# Mutating an antibody Fv against a sigma-70 region 4 domain protein

The target is an RNA polymerase sigma-70 region 4 domain-containing protein from Bacillaceae. Its binding site is largely helical, with acidic residues such as Asp17, Glu24 and Glu41 around a hydrophobic patch of Tyr18, Met25, Phe42 and Val43.

Target sequence: MVQGTMSAFEYFVKQLDYQVQTLEMILSMKEEGKSVEEISEFVGVSPTEVNKARPKHLEVAKEDLNRYQRRLKRGL

Starting Fv: VH: EVQLVESGGGLVQPGGSLRLSCAASGFTISSYRMHWVRQSPGKGLEWVARISPSFGATRYADSVKGRFTISADTSKNTAYLQMNSLRAEDTAIYYCSRGPRENPSQFDYWGQGTLVTVSS VL: DIQMTQSPILLSASVGDRVTITCRASQDIRRGLAWYQQRTNGSPRLLIYSYYLLASGVPSRFSGSRSGTDFTLTISSLQPEDIADYYCQQLFSIPSTFGAGTKVEIK

Backbone model:
Amino acid sequence: MVQGTMSAFEYFVKQLDYQVQTLEMILSMKEEGKSVEEISEFVGVSPTEVNKARPKHLEVAKEDLNRYQRRLKRGL
Amino acid sequence: EVQLVESGGGLVQPGGSLRLSCAASGFTISSYRMHWVRQSPGKGLEWVARISPSFGATRYADSVKGRFTISADTSKNTAYLQMNSLRAEDTAIYYCSRGPRENPSQFDYWGQGTLVTVSS
Amino acid sequence: DIQMTQSPILLSASVGDRVTITCRASQDIRRGLAWYQQRTNGSPRLLIYSYYLLASGVPSRFSGSRSGTDFTLTISSLQPEDIADYYCQQLFSIPSTFGAGTKVEIK
């Protein structure tokens, strides 16, 4: 396996994990009744991104992350 | 190489003031969130304050609200913690650390710390 | 505030042992947990973030896992340079909070 290929999988896992974590924070804070402004400040994303976040987006991101995590472990 | 160097600690009487500095190199502080965290034998590690780069927004632990002010000077690539009305329980080693500008997922670099002792 | 309960407080082990440190969150923090190492007279060093992702430059003998609100740091084969205090931190909710620490020593 080429070294760059494993680094690419590690990069994608980290990027997908970031996406999952961001969506988890936004959606959890929405469920708690926090304002768009509070969520935007805490998470560090735009109010538009906060407003667009949906549970479906989190589920898709988790599925993608799981696929890449399994591939990364197999490359061990 | 990323480095954070705290300074400004020392011995001060209750009710006194100190200003801590966190000089950053190897990155621009305007691209990250900057944090202060303190460590004491009684309370362990305790987050103190954060400044966000995009909006200049600040957050504080309840124990320091109204007494401490975090700020940054991007021209000097330095963050500050102004500590007023100091109390004995503020005695600690103060670290600065950085975190991602988005998604507060980690504090990836920490300075060596600077000791603040508040004692009569 | 979210309390982070860390155990054990003190762990004595031999070089080469598998070491496990546990951190329990008082409520769901999703993946928002980090582990830090602090050697004597040193500052905290990030080991793991998002409960399982290894930070840059951290040896692969370190790993992290999660079961609900229980998080585990594992050192697969303890080395002399791993003598340190270890802390967990939740970063899911403000204020961010830390565990009380685990001192790891060689017996």

All structures and outcomes here were computed, not measured. Residues are numbered sequentially along each chain, without an antibody numbering scheme. Each mutant was compared with the template, the best design up to that point.

## Light-chain R31N/L54E

Light-chain Arg31 (CDR-L1) formed salt bridges with target Asp17 and Glu24, while Leu54 (CDR-L2) grazed target Lys14. The mutations were predicted to impair binding severely, leaving no reliable pose. Removing a positive charge and adding a negative one probably suited this acidic surface poorly.

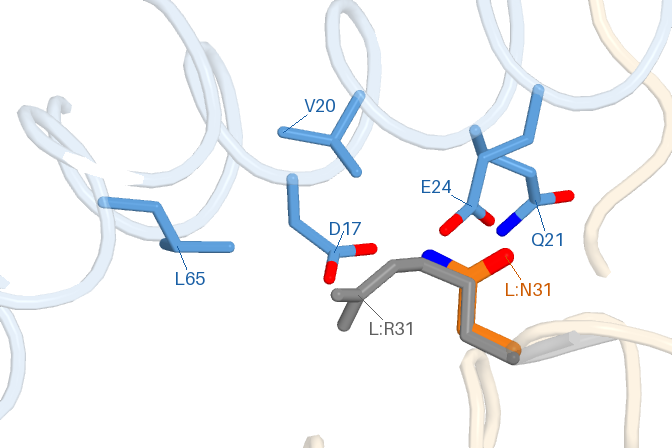
Light-chain R31N, overlaid on the template's pose near target Asp17 and Glu24, with the old side chain gray, the new one orange and target residues blue. Here and below, any dashes link polar atoms that lie close in one sampled model; the text goes by what most predictions agree on, which may be fewer bonds.

## Heavy-chain R50M / light-chain Y52L/S93V

Heavy-chain Arg50 (CDR-H2) paired with target Glu41. Light-chain Tyr52 (CDR-L2) hydrogen-bonded to target Asp17 and Gln69, and Ser93 (CDR-L3) brushed target Phe42. This mutant was a far poorer predicted binder and could not be placed confidently. Methionine and leucine cannot reproduce those polar bonds, a plausible cause.

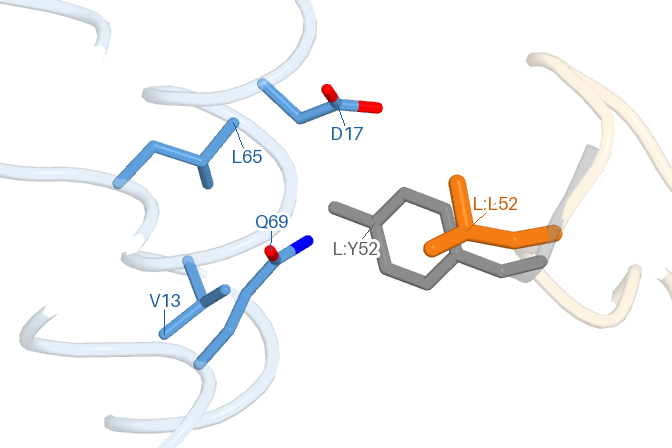
Light-chain Y52L near target Asp17 and Gln69.

## Heavy-chain N103Y / light-chain R30Y/S93V

Heavy-chain Asn103 (CDR-H3) hydrogen-bonded to target Thr22 and the backbones of Tyr18 and Val43. Light-chain Arg30 (CDR-L1) rested against target Glu24, and Ser93 lay near target Phe42. Predicted binding fell sharply, and the pose became uncertain. Tyrosine may have crowded the heavy-chain 103 site, although the other mutations could also be responsible.

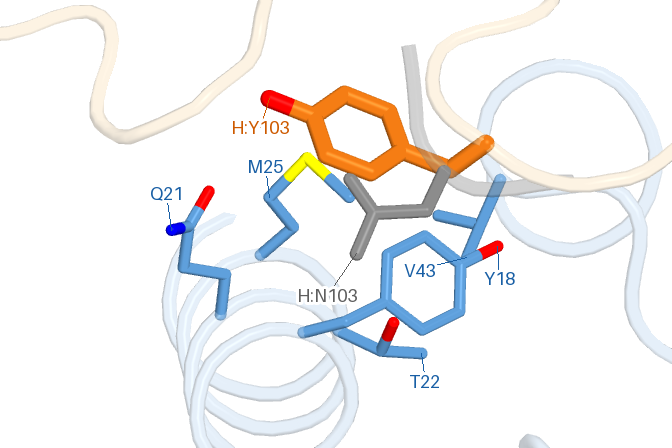
Heavy-chain N103Y among target Tyr18, Thr22, Met25 and Val43.

## Heavy-chain R50W / light-chain L53K/S93W

Heavy-chain Arg50 bridged to target Glu41, light-chain Leu53 (CDR-L2) contacted target Asp17, and light-chain Ser93 skimmed target Phe42. The result was a much poorer predicted binder without a dependable pose. The lost salt bridge or the bulk of two tryptophans could explain it.

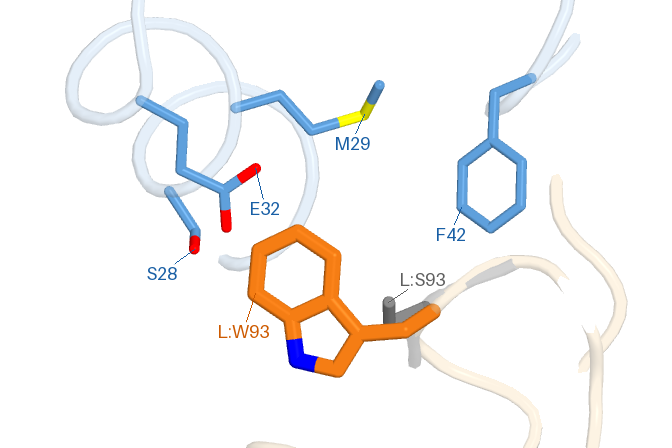
Light-chain S93W, overlaid on the template's pose near target Met29, Glu32 and Phe42.

## Heavy-chain E102R/N103L

In CDR-H3, heavy-chain Glu102 lay against target Tyr18, and Asn103 bonded to target Tyr18, Thr22 and Val43. The pair was predicted to improve binding and became the template.

Heavy-chain Arg102 hydrogen-bonded to target Tyr18, contacted Val45 and formed a salt bridge with Glu49. Heavy-chain Leu103 lost the bonds to target Tyr18 and Thr22, but reached Met25 and kept the backbone bond to Val43. Complementary charge and hydrophobic packing may both have helped.

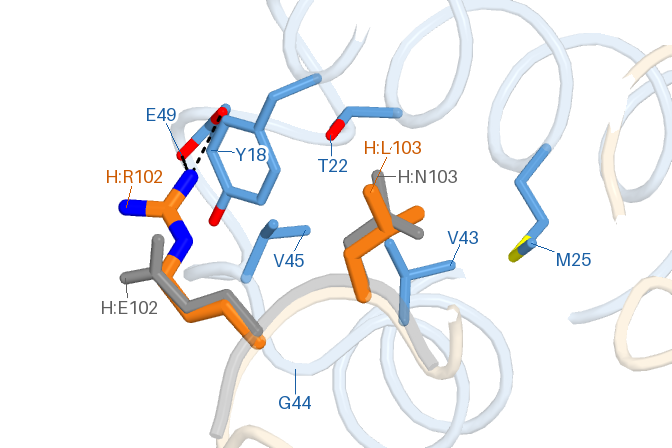
Heavy-chain E102R/N103L with target Tyr18, Met25, Val43 and Glu49.

## Light-chain L54F/S93D

Light-chain Leu54 and Ser93 made only glancing contact with target Lys14 and Phe42, respectively. Their replacement was predicted to impair binding greatly. Light-chain Phe54 remained peripheral, but Asp93 sat close to target Glu32, suggesting charge repulsion.

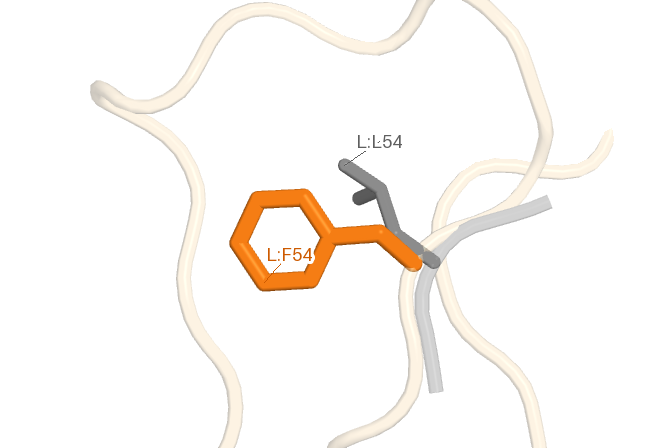
Light-chain L54F, with no target residue near enough to draw.

## Heavy-chain R102V/L103P

Heavy-chain Arg102 paired with target Glu49, while Leu103 shared a backbone hydrogen bond with target Val43. A far poorer predicted binder resulted, with no trustworthy pose. Valine carries no charge, and proline restricts the backbone and lacks an amide hydrogen, so both interactions may have suffered.

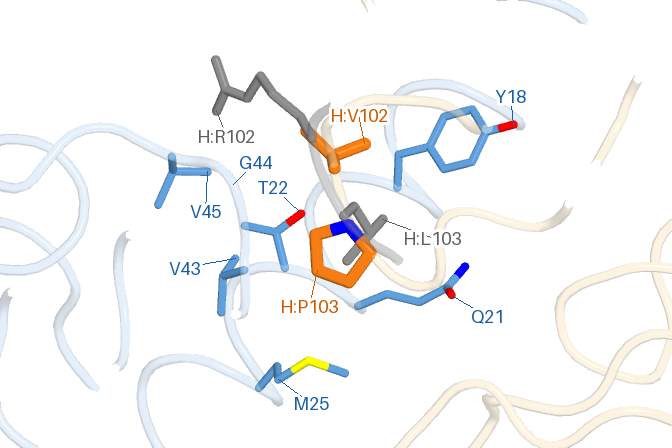
Heavy-chain R102V/L103P near target Tyr18, Met25 and Val43.

## Light-chain R31T/L54Y/I94M

Light-chain Arg31 bridged to target Asp17, Leu54 grazed target Lys14, and Ile94 (CDR-L3) leaned on target Phe42. These mutations were predicted to impair binding heavily, and the pose was unresolved. As with R31N, losing the arginine's charge was a likely contributor.

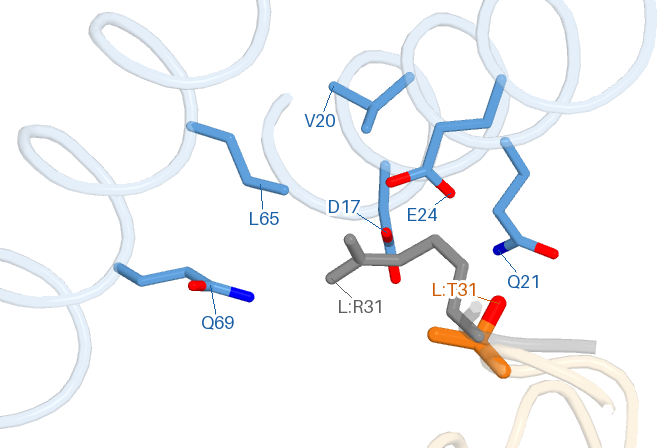
Light-chain R31T near target Asp17, Gln21 and Glu24.

## Heavy-chain R102K/S105K / light-chain F92V

Heavy-chain Arg102 engaged target Tyr18, Val45 and Glu49, and Ser105 (CDR-H3) brushed target Gln21. Light-chain Phe92 (CDR-L3) covered target Met25 and Ser28. The mutant was a poorer predicted binder. Heavy-chain Lys102 contacted only target Gly44, while heavy-chain Lys105 and light-chain Val92 hardly reached the target. Charge alone apparently could not replace arginine's longer reach and bonding geometry.

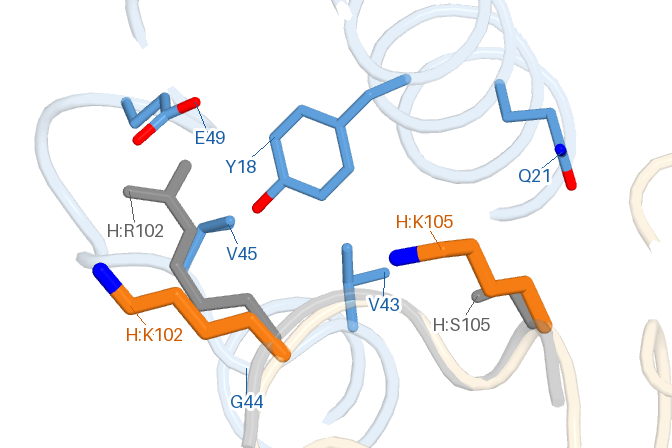
Heavy-chain R102K/S105K near target Tyr18, Gly44 and Glu49.

## Heavy-chain G56S / light-chain R30K

Heavy-chain Gly56 (CDR-H2) had no lasting target contact, and light-chain Arg30 rested on target Glu24. This better predicted binder took over as the template. The new side chains behaved like the old, although heavy-chain Arg33 (CDR-H1) moved a hydrogen bond from the backbone of target Glu41 to that of Val43. The contacts offered no clear explanation.

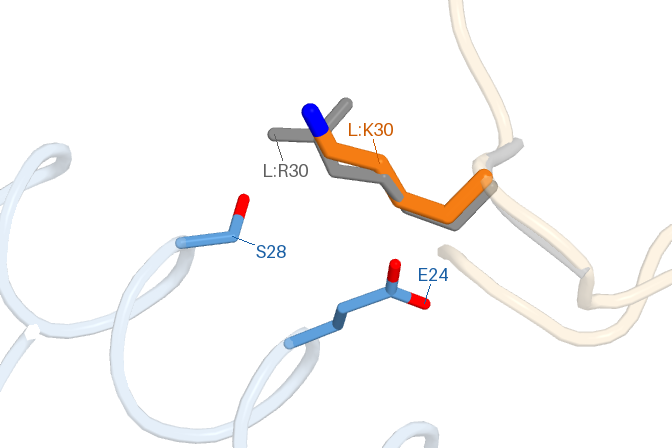
Light-chain R30K beside target Glu24 and Ser28.

## Heavy-chain R59P/L103I/S105G

Heavy-chain Arg59 (CDR-H2) paired with target Glu41, Leu103 lay against target Tyr18, Gln21 and Met25, and Ser105 skimmed target Gln21. Together, the mutations were predicted to impair binding markedly. Heavy-chain Pro59 and Gly105 made no persistent contact, and Ile103 traded target Tyr18 for Phe42 and Val43. The missing salt bridge and rearranged CDR-H3 packing probably both mattered.

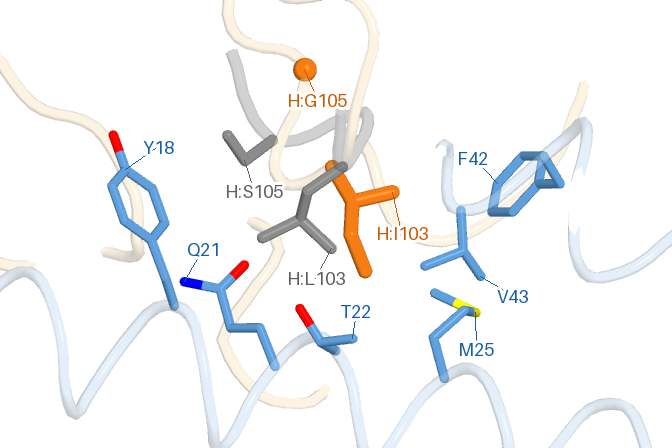
Heavy-chain L103I/S105G near target Tyr18, Met25 and Phe42.

## Light-chain F92L/I94R

Light-chain Phe92 contacted target Met25 and Ser28, and Ile94 touched target Phe42. The double mutant was a much poorer predicted binder with an uncertain pose. Changing both CDR-L3 side chains may have left the hydrophobic patch insufficiently covered.

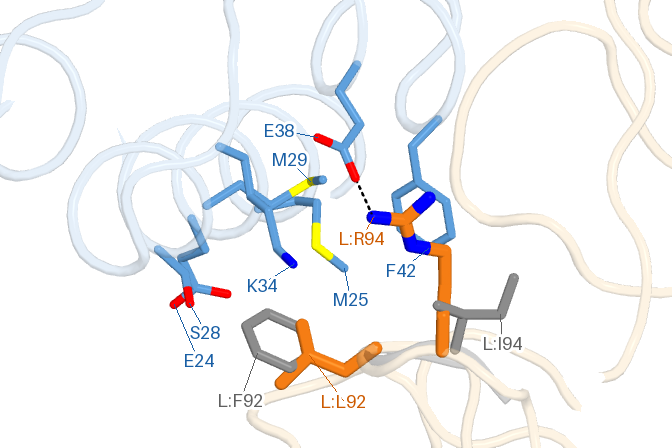
Light-chain F92L/I94R near target Met25, Ser28 and Phe42.

## Heavy-chain S52N/R102K / light-chain Y52H

Heavy-chain Ser52 (CDR-H2) hydrogen-bonded to target Glu41, and Arg102 engaged target Tyr18 and Glu49. Light-chain Tyr52 bonded to target Asp17 and Gln69. Predicted binding declined. Heavy-chain Asn52 added a bond to the target Glu41 backbone, but Lys102 again missed target Glu49, and light-chain His52 lost target Gln69. The losses seemingly outweighed the gain.

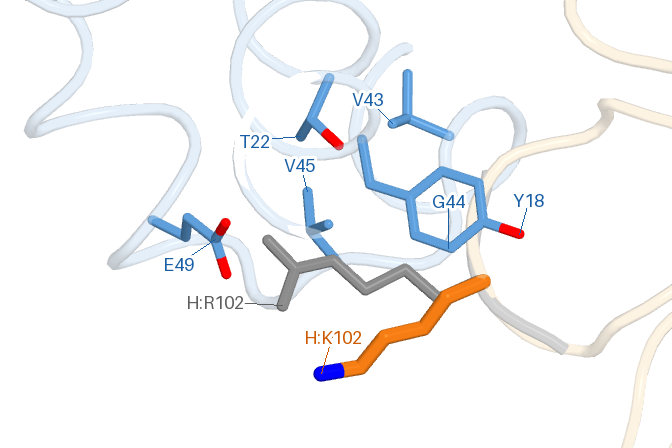
Heavy-chain R102K near target Tyr18, Gly44 and Glu49.

## Heavy-chain R101Q / light-chain G32F/F92L

Heavy-chain Arg101 (CDR-H3) grazed target Gly44. Light-chain Gly32 (CDR-L1) had no stable contact, and Phe92 covered target Met25 and Ser28. The combination was predicted to improve binding and was carried forward.

Light-chain Phe32 settled against target Gln21, Glu24 and Met25, while Leu92 kept only target Ser28. Heavy-chain Gln101 stayed peripheral. The new ring probably took over covering target Met25, which could explain why F92L was tolerated here.

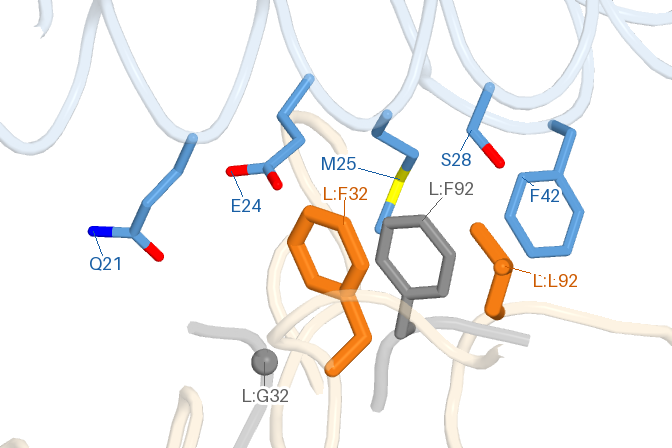
Light-chain G32F/F92L with target Gln21, Glu24, Met25 and Ser28.

## Heavy-chain A57S / light-chain Y51D/I94R

Heavy-chain Ala57 (CDR-H2) touched target Glu41. Light-chain Tyr51 (CDR-L2) made no lasting contact, and Ile94 rested on target Phe42. The mutant, a better predicted binder, became the template.

Heavy-chain Ser57 hydrogen-bonded to target Glu41, and light-chain Arg94 formed a salt bridge with it while still contacting target Phe42. Light-chain Asp51 stayed clear. Fuller pairing of the glutamate was the likely benefit. Unlike the earlier I94R mutant, this one had light-chain Phe32, which may have secured the neighboring packing.

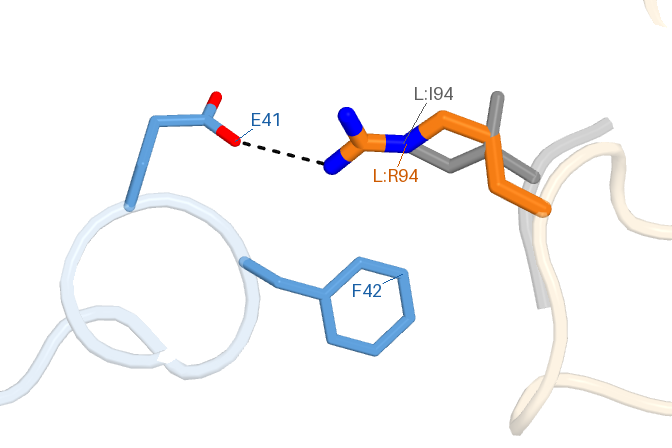
Light-chain I94R with target Glu41 and Phe42.

## Heavy-chain L103H/P104L

Heavy-chain Leu103 and Pro104 (CDR-H3) together covered target Tyr18, Met25, Phe42 and Val43. Replacing them was predicted to impair binding severely, and no convincing pose emerged. Histidine's polarity and the loss of proline's rigidity may have unsettled the loop.

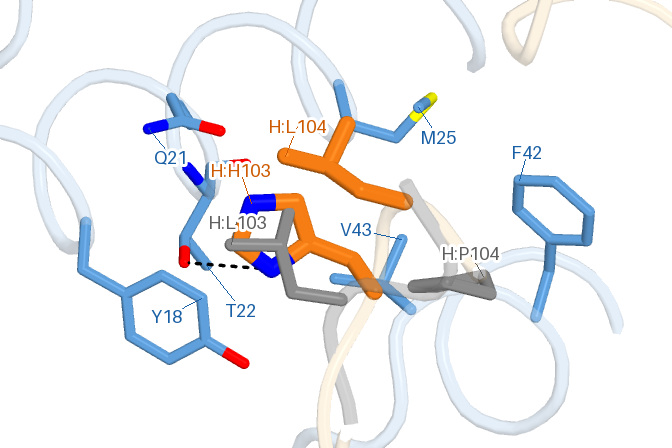
Heavy-chain L103H/P104L near target Met25, Phe42 and Val43.

## Heavy-chain Q101R/L103Y / light-chain L92Y

Heavy-chain Gln101 brushed target Val43 and Gly44, and Leu103 contacted target Tyr18, Gln21 and Met25. Light-chain Leu92 touched target Ser28. This was a far poorer predicted binder. Light-chain Tyr92 gained hydrogen bonds to target Ser28 and Glu32, but heavy-chain Tyr103 shifted toward target Phe42, and heavy-chain Arg102 lost its packing against target Tyr18 and Val45. The larger ring may have displaced CDR-H3.

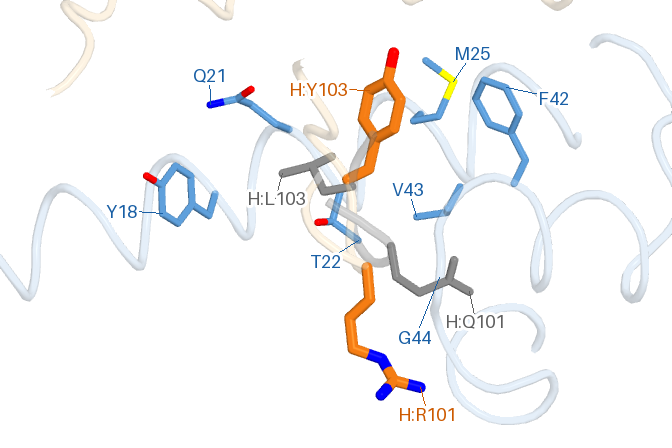
Heavy-chain Q101R/L103Y near target Tyr18, Met25, Phe42 and Val43.

## Heavy-chain R102Q/L103G

Heavy-chain Arg102 bridged to target Glu49, and Leu103 nestled against target Tyr18, Gln21 and Met25. Predicted binding dropped steeply. Heavy-chain Gln102 made no salt bridge, Gly103 kept only the backbone bond to target Val43, and Pro104 lost target Phe42 and Val43. Backbone bonding evidently could not compensate for the missing side chains.

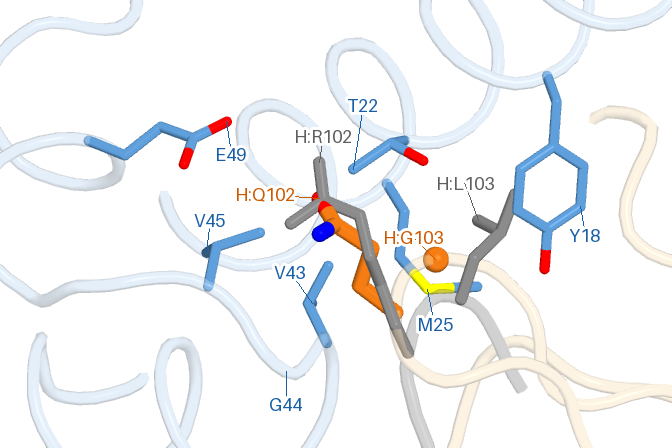
Heavy-chain R102Q/L103G near target Tyr18, Met25, Val43 and Glu49.

## The resulting design

The best design carried heavy-chain G56S/A57S/R101Q/E102R/N103L and light-chain R30K/G32F/Y51D/F92L/I94R. It was a far better predicted binder than the starting Fv, with a confidently modelled interface.

Final Fv: VH: EVQLVESGGGLVQPGGSLRLSCAASGFTISSYRMHWVRQSPGKGLEWVARISPSFSSTRYADSVKGRFTISADTSKNTAYLQMNSLRAEDTAIYYCSRGPQRLPSQFDYWGQGTLVTVSS VL: DIQMTQSPILLSASVGDRVTITCRASQDIKRFLAWYQQRTNGSPRLLIYSDYLLASGVPSRFSGSRSGTDFTLTISSLQPEDIADYYCQQLLSRPSTFGAGTKVEIK

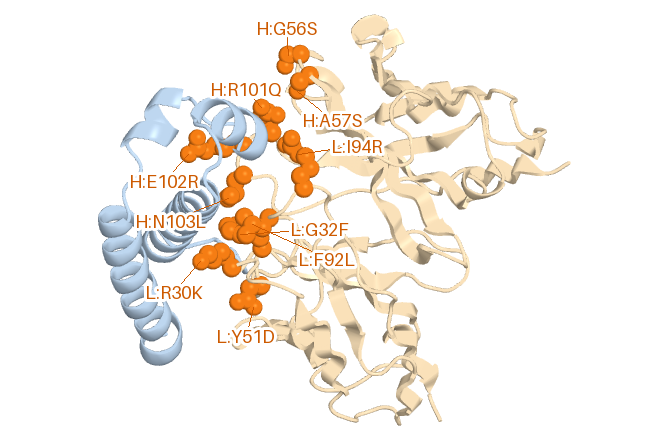
The final complex, with the target pale blue, the binder pale orange and mutated side chains as orange spheres.

## What the target wants

No mutation was tested alone, so individual preferences are inferences. The predictions favor positive charge facing the target's acids: heavy-chain Arg50 and Arg59 and light-chain Arg94 at target Glu41, heavy-chain Arg102 at target Glu49, light-chain Arg31 at target Asp17, and light-chain Lys30 at target Glu31. They also favor hydrogen bonds from heavy-chain Ser57 to target Glu41, from heavy-chain Arg33 to the nearby target backbone, and from light-chain Tyr52 to target Asp17 and Gln69.

Over the hydrophobic patch, they favor heavy-chain Leu103 and Pro104, with an aromatic ring at light-chain 32 covering target Met25. They disfavor removing the salt-bridging arginines, even for lysine at heavy-chain 102, placing an acid near target Glu32, shrinking light-chain 92 without other cover for target Met25, and putting a ring, a branch next to the backbone or glycine at heavy-chain 103.